Designing a minibinder for a sugar-phosphate isomerase

The target is an RpiB/LacA/LacB family sugar-phosphate isomerase from Bdellovibrionales, possibly a single domain of it.

Target sequence: MTSPIFISSDHAGIKLKSFLLKNLTKHLVTDLGPLSYSSGSGSGADAGSGAGADSDAKNFSVDYPDFADLVCKKIQEHNNSLSKGILICGSGQGMVMRANKYHFIKAGLCHTSYCAKLIRQHNDANVLCLAARPVSEKENADFINNPSIVNNKLFANALKIVETFLSSDFQGGRHNDRVKKLQTKVTN

Starting binder, 90 residues: MTDKELIKLARKDARKAYKILEKAEKSKDPEERKRLGKEAEKYTEPYYNTKNPKAHFLLILLARYALYATLNNDDELKKFGKESKKVLSQ

Modelled complex:
Amino acid sequence: MTSPIFISSDHAGIKLKSFLLKNLTKHLVTDLGPLSYSSGSGSGADAGSGAGADSDAKNFSVDYPDFADLVCKKIQEHNNSLSKGILICGSGQGMVMRANKYHFIKAGLCHTSYCAKLIRQHNDANVLCLAARPVSEKENADFINNPSIVNNKLFANALKIVETFLSSDFQGGRHNDRVKKLQTKVTN
Amino acid sequence: MTDKELIKLARKDARKAYKILEKAEKSKDPEERKRLGKEAEKYTEPYYNTKNPKAHFLLILLARYALYATLNNDDELKKFGKESKKVLSQ
């Protein structure tokens, strides 16, 4: 019933990650960090900015490639087709770029549940990448005016995307050969 | 277990992982580095879902150190070795 799920983010994704952890109750989800800095640190506005004044977290590298690598390694170590990863950063773009450096990873950035369904059904994606910040100029303008309202919508949409990703099956058939070709190492 | 006790345990496990990874950093054999990285990572795994931010931060730092031993990435391995040593000396 439950597949192992590994989740990580950068600073921009911490709040969305926490929301997803709270709401994915039917799944075994392992948080590979980063965790928010300790209470009492001078953390600033975490809603879409990532600019914290946390002394400990600020003194150590919080590079999203490291957190992508942790998730990808866990997927490799579990060596089964059921484990999945969820990677979150501001735009989600860097996460998908880094994750796809691993030939056994098929990562997709999804802004809609339809995209999440298709990357599972057609591409056998095992990693979902998400944006923690507004993905259009209109949404960003709305965020500036009403941050909590936009975050509520963004988080609810992300949960639908994740649930669709986790519940969608690879269709196989003619997609098998294309996915196999996708996974081959490209050398020059 | 109190937060204080958890942090003490986490620091003890982080020092165990650090000793293994220091050996991995000195090794020039990628397979030995990979083995030592996997060995060290085992000390970090109990802390992945802890609610204690200090313990989590410390052991994820050591997990990143172990990661780069496993990946045989010498530059990142040295970088995280330095940062881990600094944090553990505090």

The site centres on a target helix with acidic D66 and D69, hydrophobic F67 and L70, and then K73, K74 and E77. Beside it, a strand and loop run from T30 to Y37. All structures and binding outcomes here are computed, and no experiment supports them. Each trial makes replacements in the parent sequence, the best binder so far.

Problem 1. Do R64->E and F80->Y affect binding at all?

Solution. Yes, they are predicted to weaken it greatly. In binder helix 3, R64 forms a salt bridge with target D66 and lies against target F67 and L70, while F80 in helix 4 also rests on that aspartate. The variant has no reliable pose. Glutamate may repel D66, though the replacements are not separated.

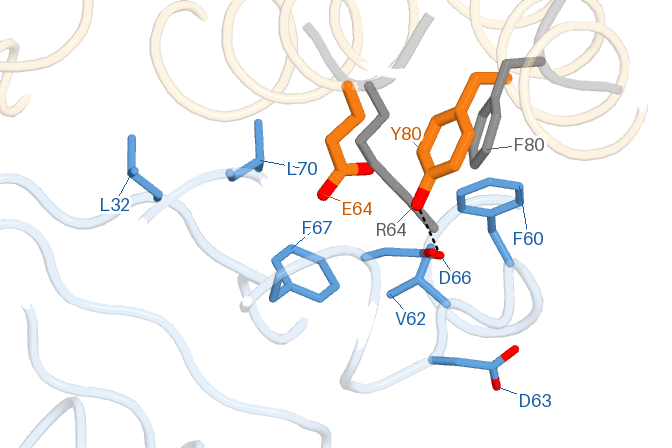
R64->E and F80->Y near target D66, F67 and L70, with old side chains gray, new ones orange and target residues blue. In every panel, a dashed line is a polar contact in that particular model; the description keeps to bonds found in a majority of the models.

Problem 2. Relative to the parent sequence, would Y48->F with Y68->L raise or lower binding?

Solution. Lower it sharply, by prediction. Binder Y48 in helix 2 sits against target T30, L32 and K74, and Y68 in helix 3 hydrogen-bonds to target D66 and D69. No dependable complex emerges, perhaps partly because leucine cannot make those bonds.

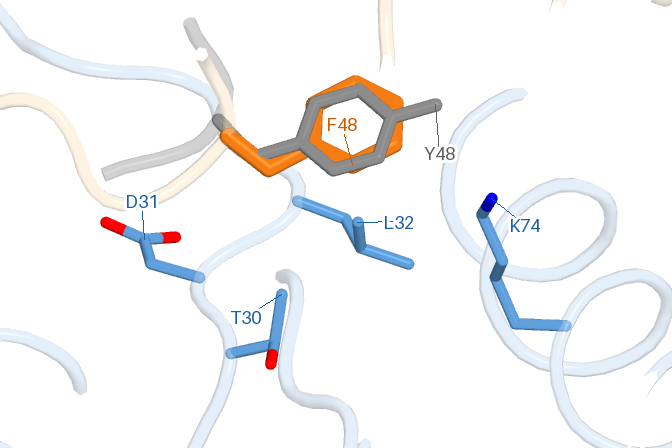
Y48->F near target T30, L32 and K74.

Problem 3. True or false: does R64->I make a weaker binder?

Solution. True, it is predicted to be far weaker, with no settled placement. This lone replacement isolates binder R64. Isoleucine is hydrophobic but lacks arginine's reach and charge, which probably serve the salt bridge to target D66 and the hydrogen bond to the target S61 backbone.

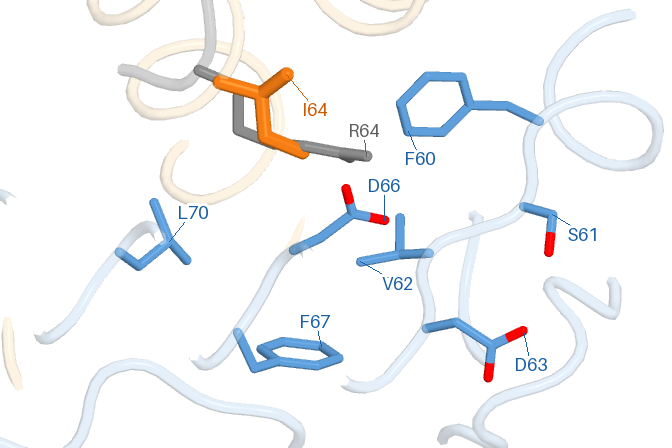
R64->I near target S61, D66 and F67.

Problem 4. Are N73->Y and F80->Q worth making?

Solution. Probably not; predicted binding falls steeply. Binder loop residue N73 has no consistent target partner, whereas F80 covers target D66. Losing that ring may be the cost, but the variant's pose is too uncertain to tell.

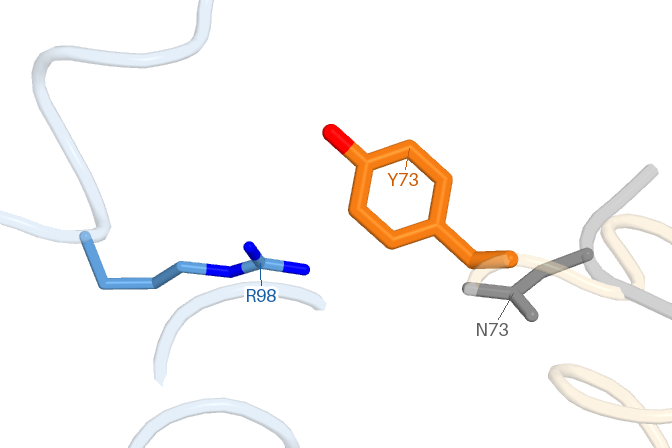
N73->Y near target R98, overlaid on the parent's pose.

Problem 5. Does the L71->F, E83->D variant retain, exceed or fall short of the parent's binding?

Solution. It is predicted to fall short. Binder L71 in helix 3 only grazes target D69 and Y102, as E83 in helix 4 does target N59. These faint contacts do not explain why the variant lacks a clear pose.

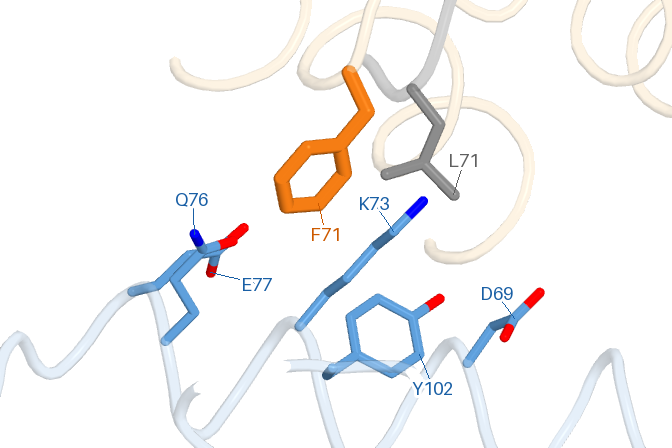
L71->F near target D69, K73 and Y102.

Problem 6. Do E45->R and F80->Y favour or disfavour binding?

Solution. They favour it in the prediction, and both enter the parent sequence. Binder Y80 keeps its ring against target D66 and adds a hydrogen bond to it. In helix 2, position 45 trades a salt bridge with target K74 for one with target E77, leaving arginine near the positive lysine. Binder Y48 gains a hydrogen bond to target K74, while Y68 loses its bond to target D69 and L67 leaves target K73. The new hydroxyl plausibly helps, but is not tested alone.

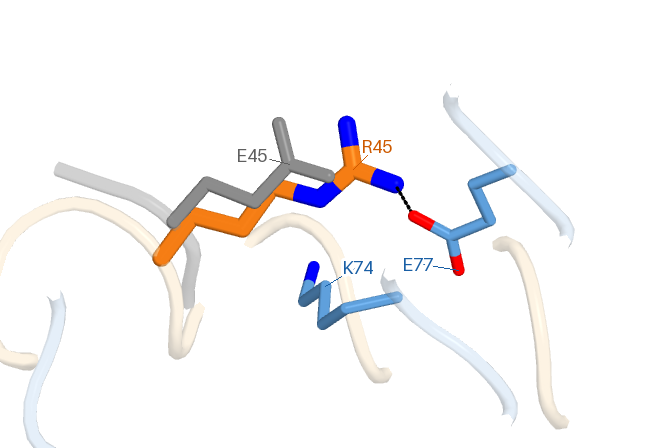
E45->R near target K74 and E77.

Problem 7. Do R45->Q and L67->K change binding?

Solution. Yes, modelled binding becomes much weaker, with no trustworthy pose. Glutamine cannot keep the salt bridge to target E77. Binder L67 in helix 3 lies on target D69 and L70, where a partly buried lysine may be costly despite the nearby acid.

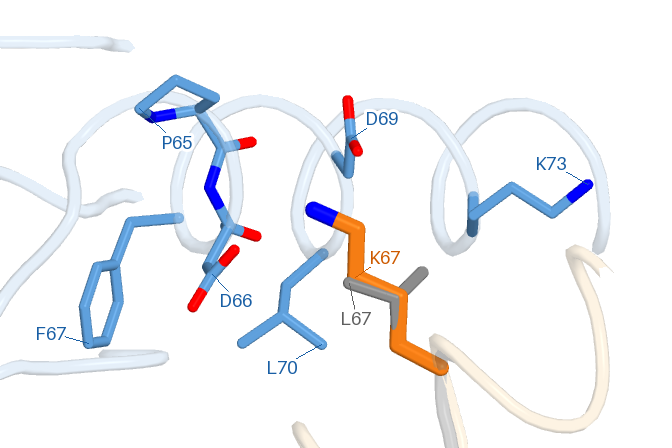
L67->K near target D69, L70 and K73, overlaid on the parent's pose.

Problem 8. Would Y48->F with F57->L be expected to raise or lower binding?

Solution. Lower it, and the expected drop is large. Binder position 48 loses the hydroxyl suited to bonding with target K74, and position 57 in helix 3 loses the ring touching target A57 and F60. The variant cannot be placed reliably. Both trials containing Y48->F fare badly, which suggests, without proving, that the hydroxyl matters.

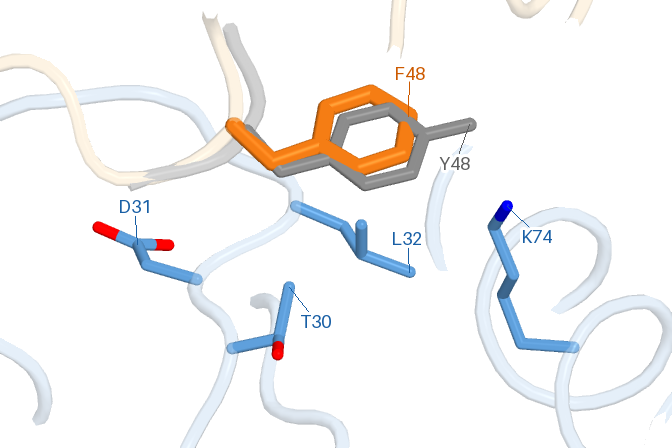
Y48->F beside target D31, L32 and K74.

Problem 9. True or false: do P53->K and Q90->R weaken binding?

Solution. True, computed binding declines. Both binder positions previously just brush the target. Now K53 in helix 3 hydrogen-bonds to the target S36 backbone, terminal R90 pairs with target D56, and packing on target F60 increases. Binder Y48 loses its hydrogen bond to target K74, but the contacts do not clearly explain the decline.

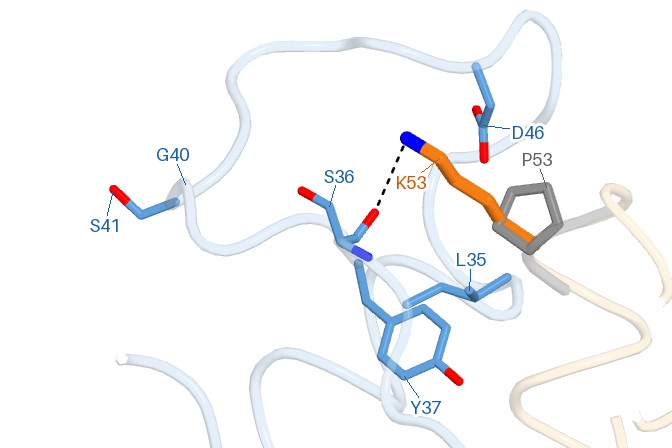
P53->K near target L35, S36 and Y37.

Problem 10. Is K54->L with A63->R worthwhile?

Solution. Probably not; a large loss is predicted, and the pose is unresolved. In binder helix 3, leucine forfeits K54's salt bridge to target D54. Small A63 lightly touches target L70, so arginine there might crowd the interface.

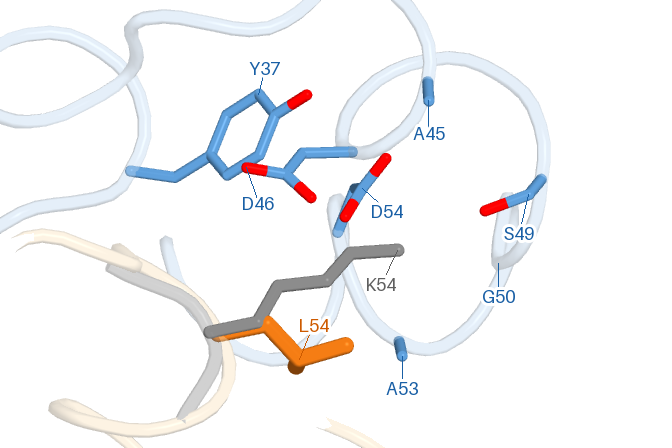
K54->L near target Y37 and D54, overlaid on the parent's pose.

Problem 11. Does the F57->N, L71->I variant match, exceed or fall short of the parent sequence?

Solution. It exceeds it in predicted binding, and both replacements are kept. Binder position 57 leaves target A57 and F60 to hydrogen-bond with target Y37 and the L35 backbone, so a small amide seems to suit this loop. Binder P53 settles against target L35 and S36, and R64 against target L70, although R45 loses its bridge to target E77. Binder I71 stays peripheral, but its share of the gain is unknown.

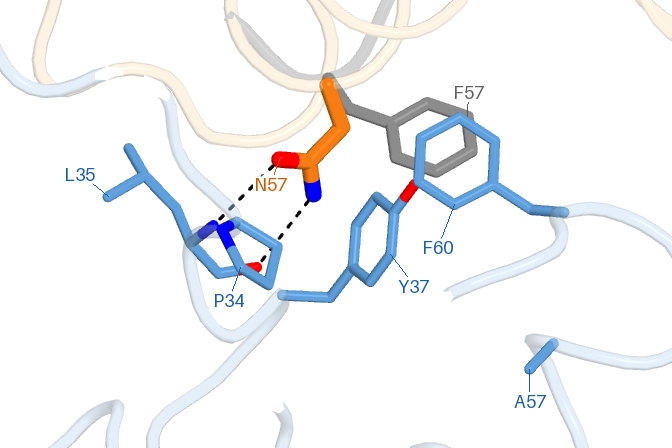
F57->N near target L35, Y37 and F60.

Problem 12. Do R64->N and Y68->F favour or disfavour binding?

Solution. They strongly disfavour it in the model, which finds no convincing pose. Asparagine cannot form R64's salt bridge to target D66, and phenylalanine lacks the hydroxyl that bonds to target D66 and D69 in this parent. The acidic patch is probably left short of partners.

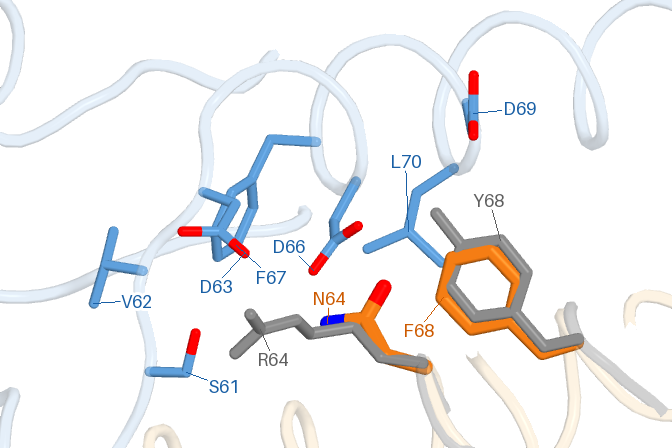
R64->N and Y68->F near target D66 and D69, overlaid on the parent's pose.

Problem 13. Do N57->E and T70->V do anything to binding?

Solution. Yes, predicted binding drops greatly and the placement becomes uncertain. Binder T70 in helix 3 has no lasting contact here, while N57 bonds to target L35 and Y37. Glutamate adds charge and cannot donate hydrogen bonds as an amide does, a possible but unisolated cause.

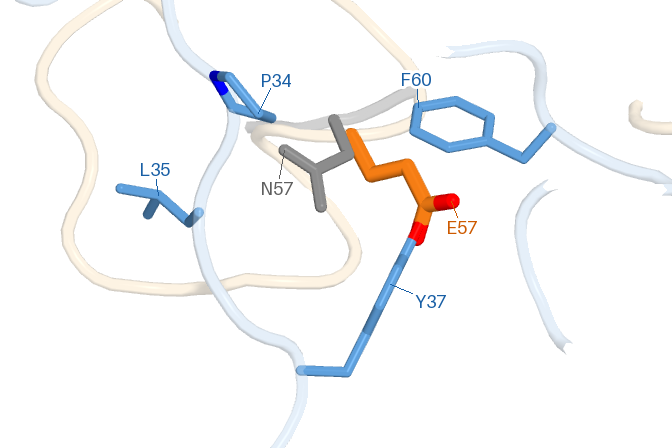
N57->E near target L35 and Y37, overlaid on the parent's pose.

Problem 14. Relative to the parent sequence, would R45->E raise or lower binding?

Solution. Raise it, by prediction, and this reversal is kept. Binder R45 sits near the like charge of target K74 and no longer bridges to target E77. Glutamate restores the salt bridge with K74, apparently turning repulsion into attraction. This hints that F80->Y drives the gain in trial 6, although the background differs.

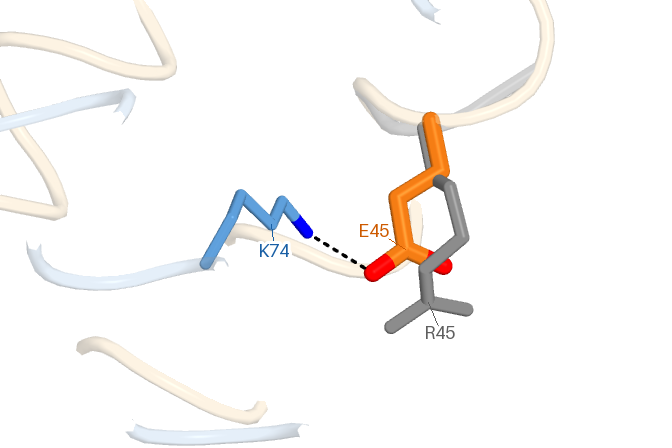
R45->E near target K74.

Problem 15. True or false: do A63->V and I71->E make a weaker binder?

Solution. True, the modelled loss is large. Binder V63 still only skims target L70, and the formerly peripheral position 71 gains a salt bridge to target K73. However, the binder shifts. Despite new packing by its H56 and Y68, E45 and Y48 lose their hold on target K74, and I60 leaves target F67. These losses appear to outweigh the gains.

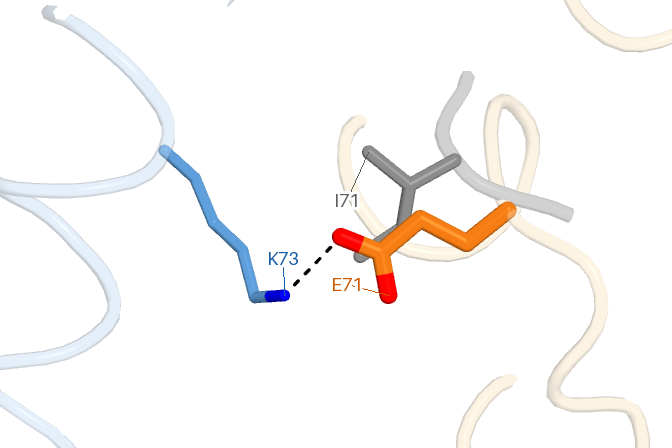
I71->E near target K73, with the old binder overlaid on the new pose.

The best design comes from trial 14. It carries F57->N, L71->I and F80->Y, and is predicted to bind far better than the start, with a confidently modelled interface.

Final binder: MTDKELIKLARKDARKAYKILEKAEKSKDPEERKRLGKEAEKYTEPYYNTKNPKAHNLLILLARYALYATINNDDELKKYGKESKKVLSQ

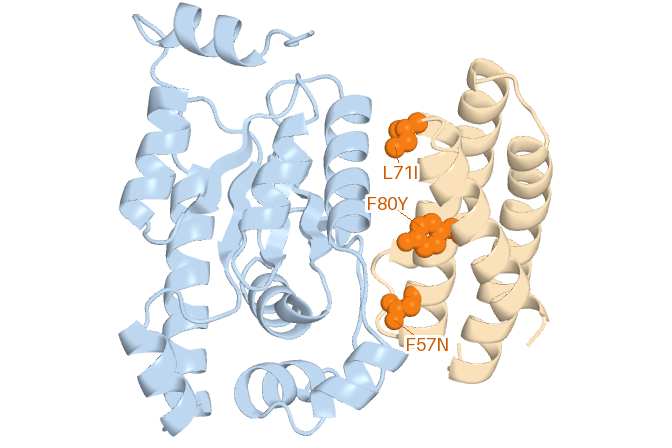
The final complex, with the target pale blue, the binder pale orange and side chains that differ from the start as orange spheres.

The predictions favour a binder that surrounds target D66 with arginine at 64 and tyrosines at 68 and 80, while hydrophobic I60 and L67 cover target L32, F67 and L70. They also favour glutamate at 45 and tyrosine at 48 beside target K74, and a neutral amide at 57 against target L35 and Y37. They argue most directly against replacing R64. Paired replacements also caution against removing the tyrosine hydroxyls, enlarging A63, or placing charge at 57, 67 or 71, and a new salt bridge at the rim does not by itself promise better predicted binding.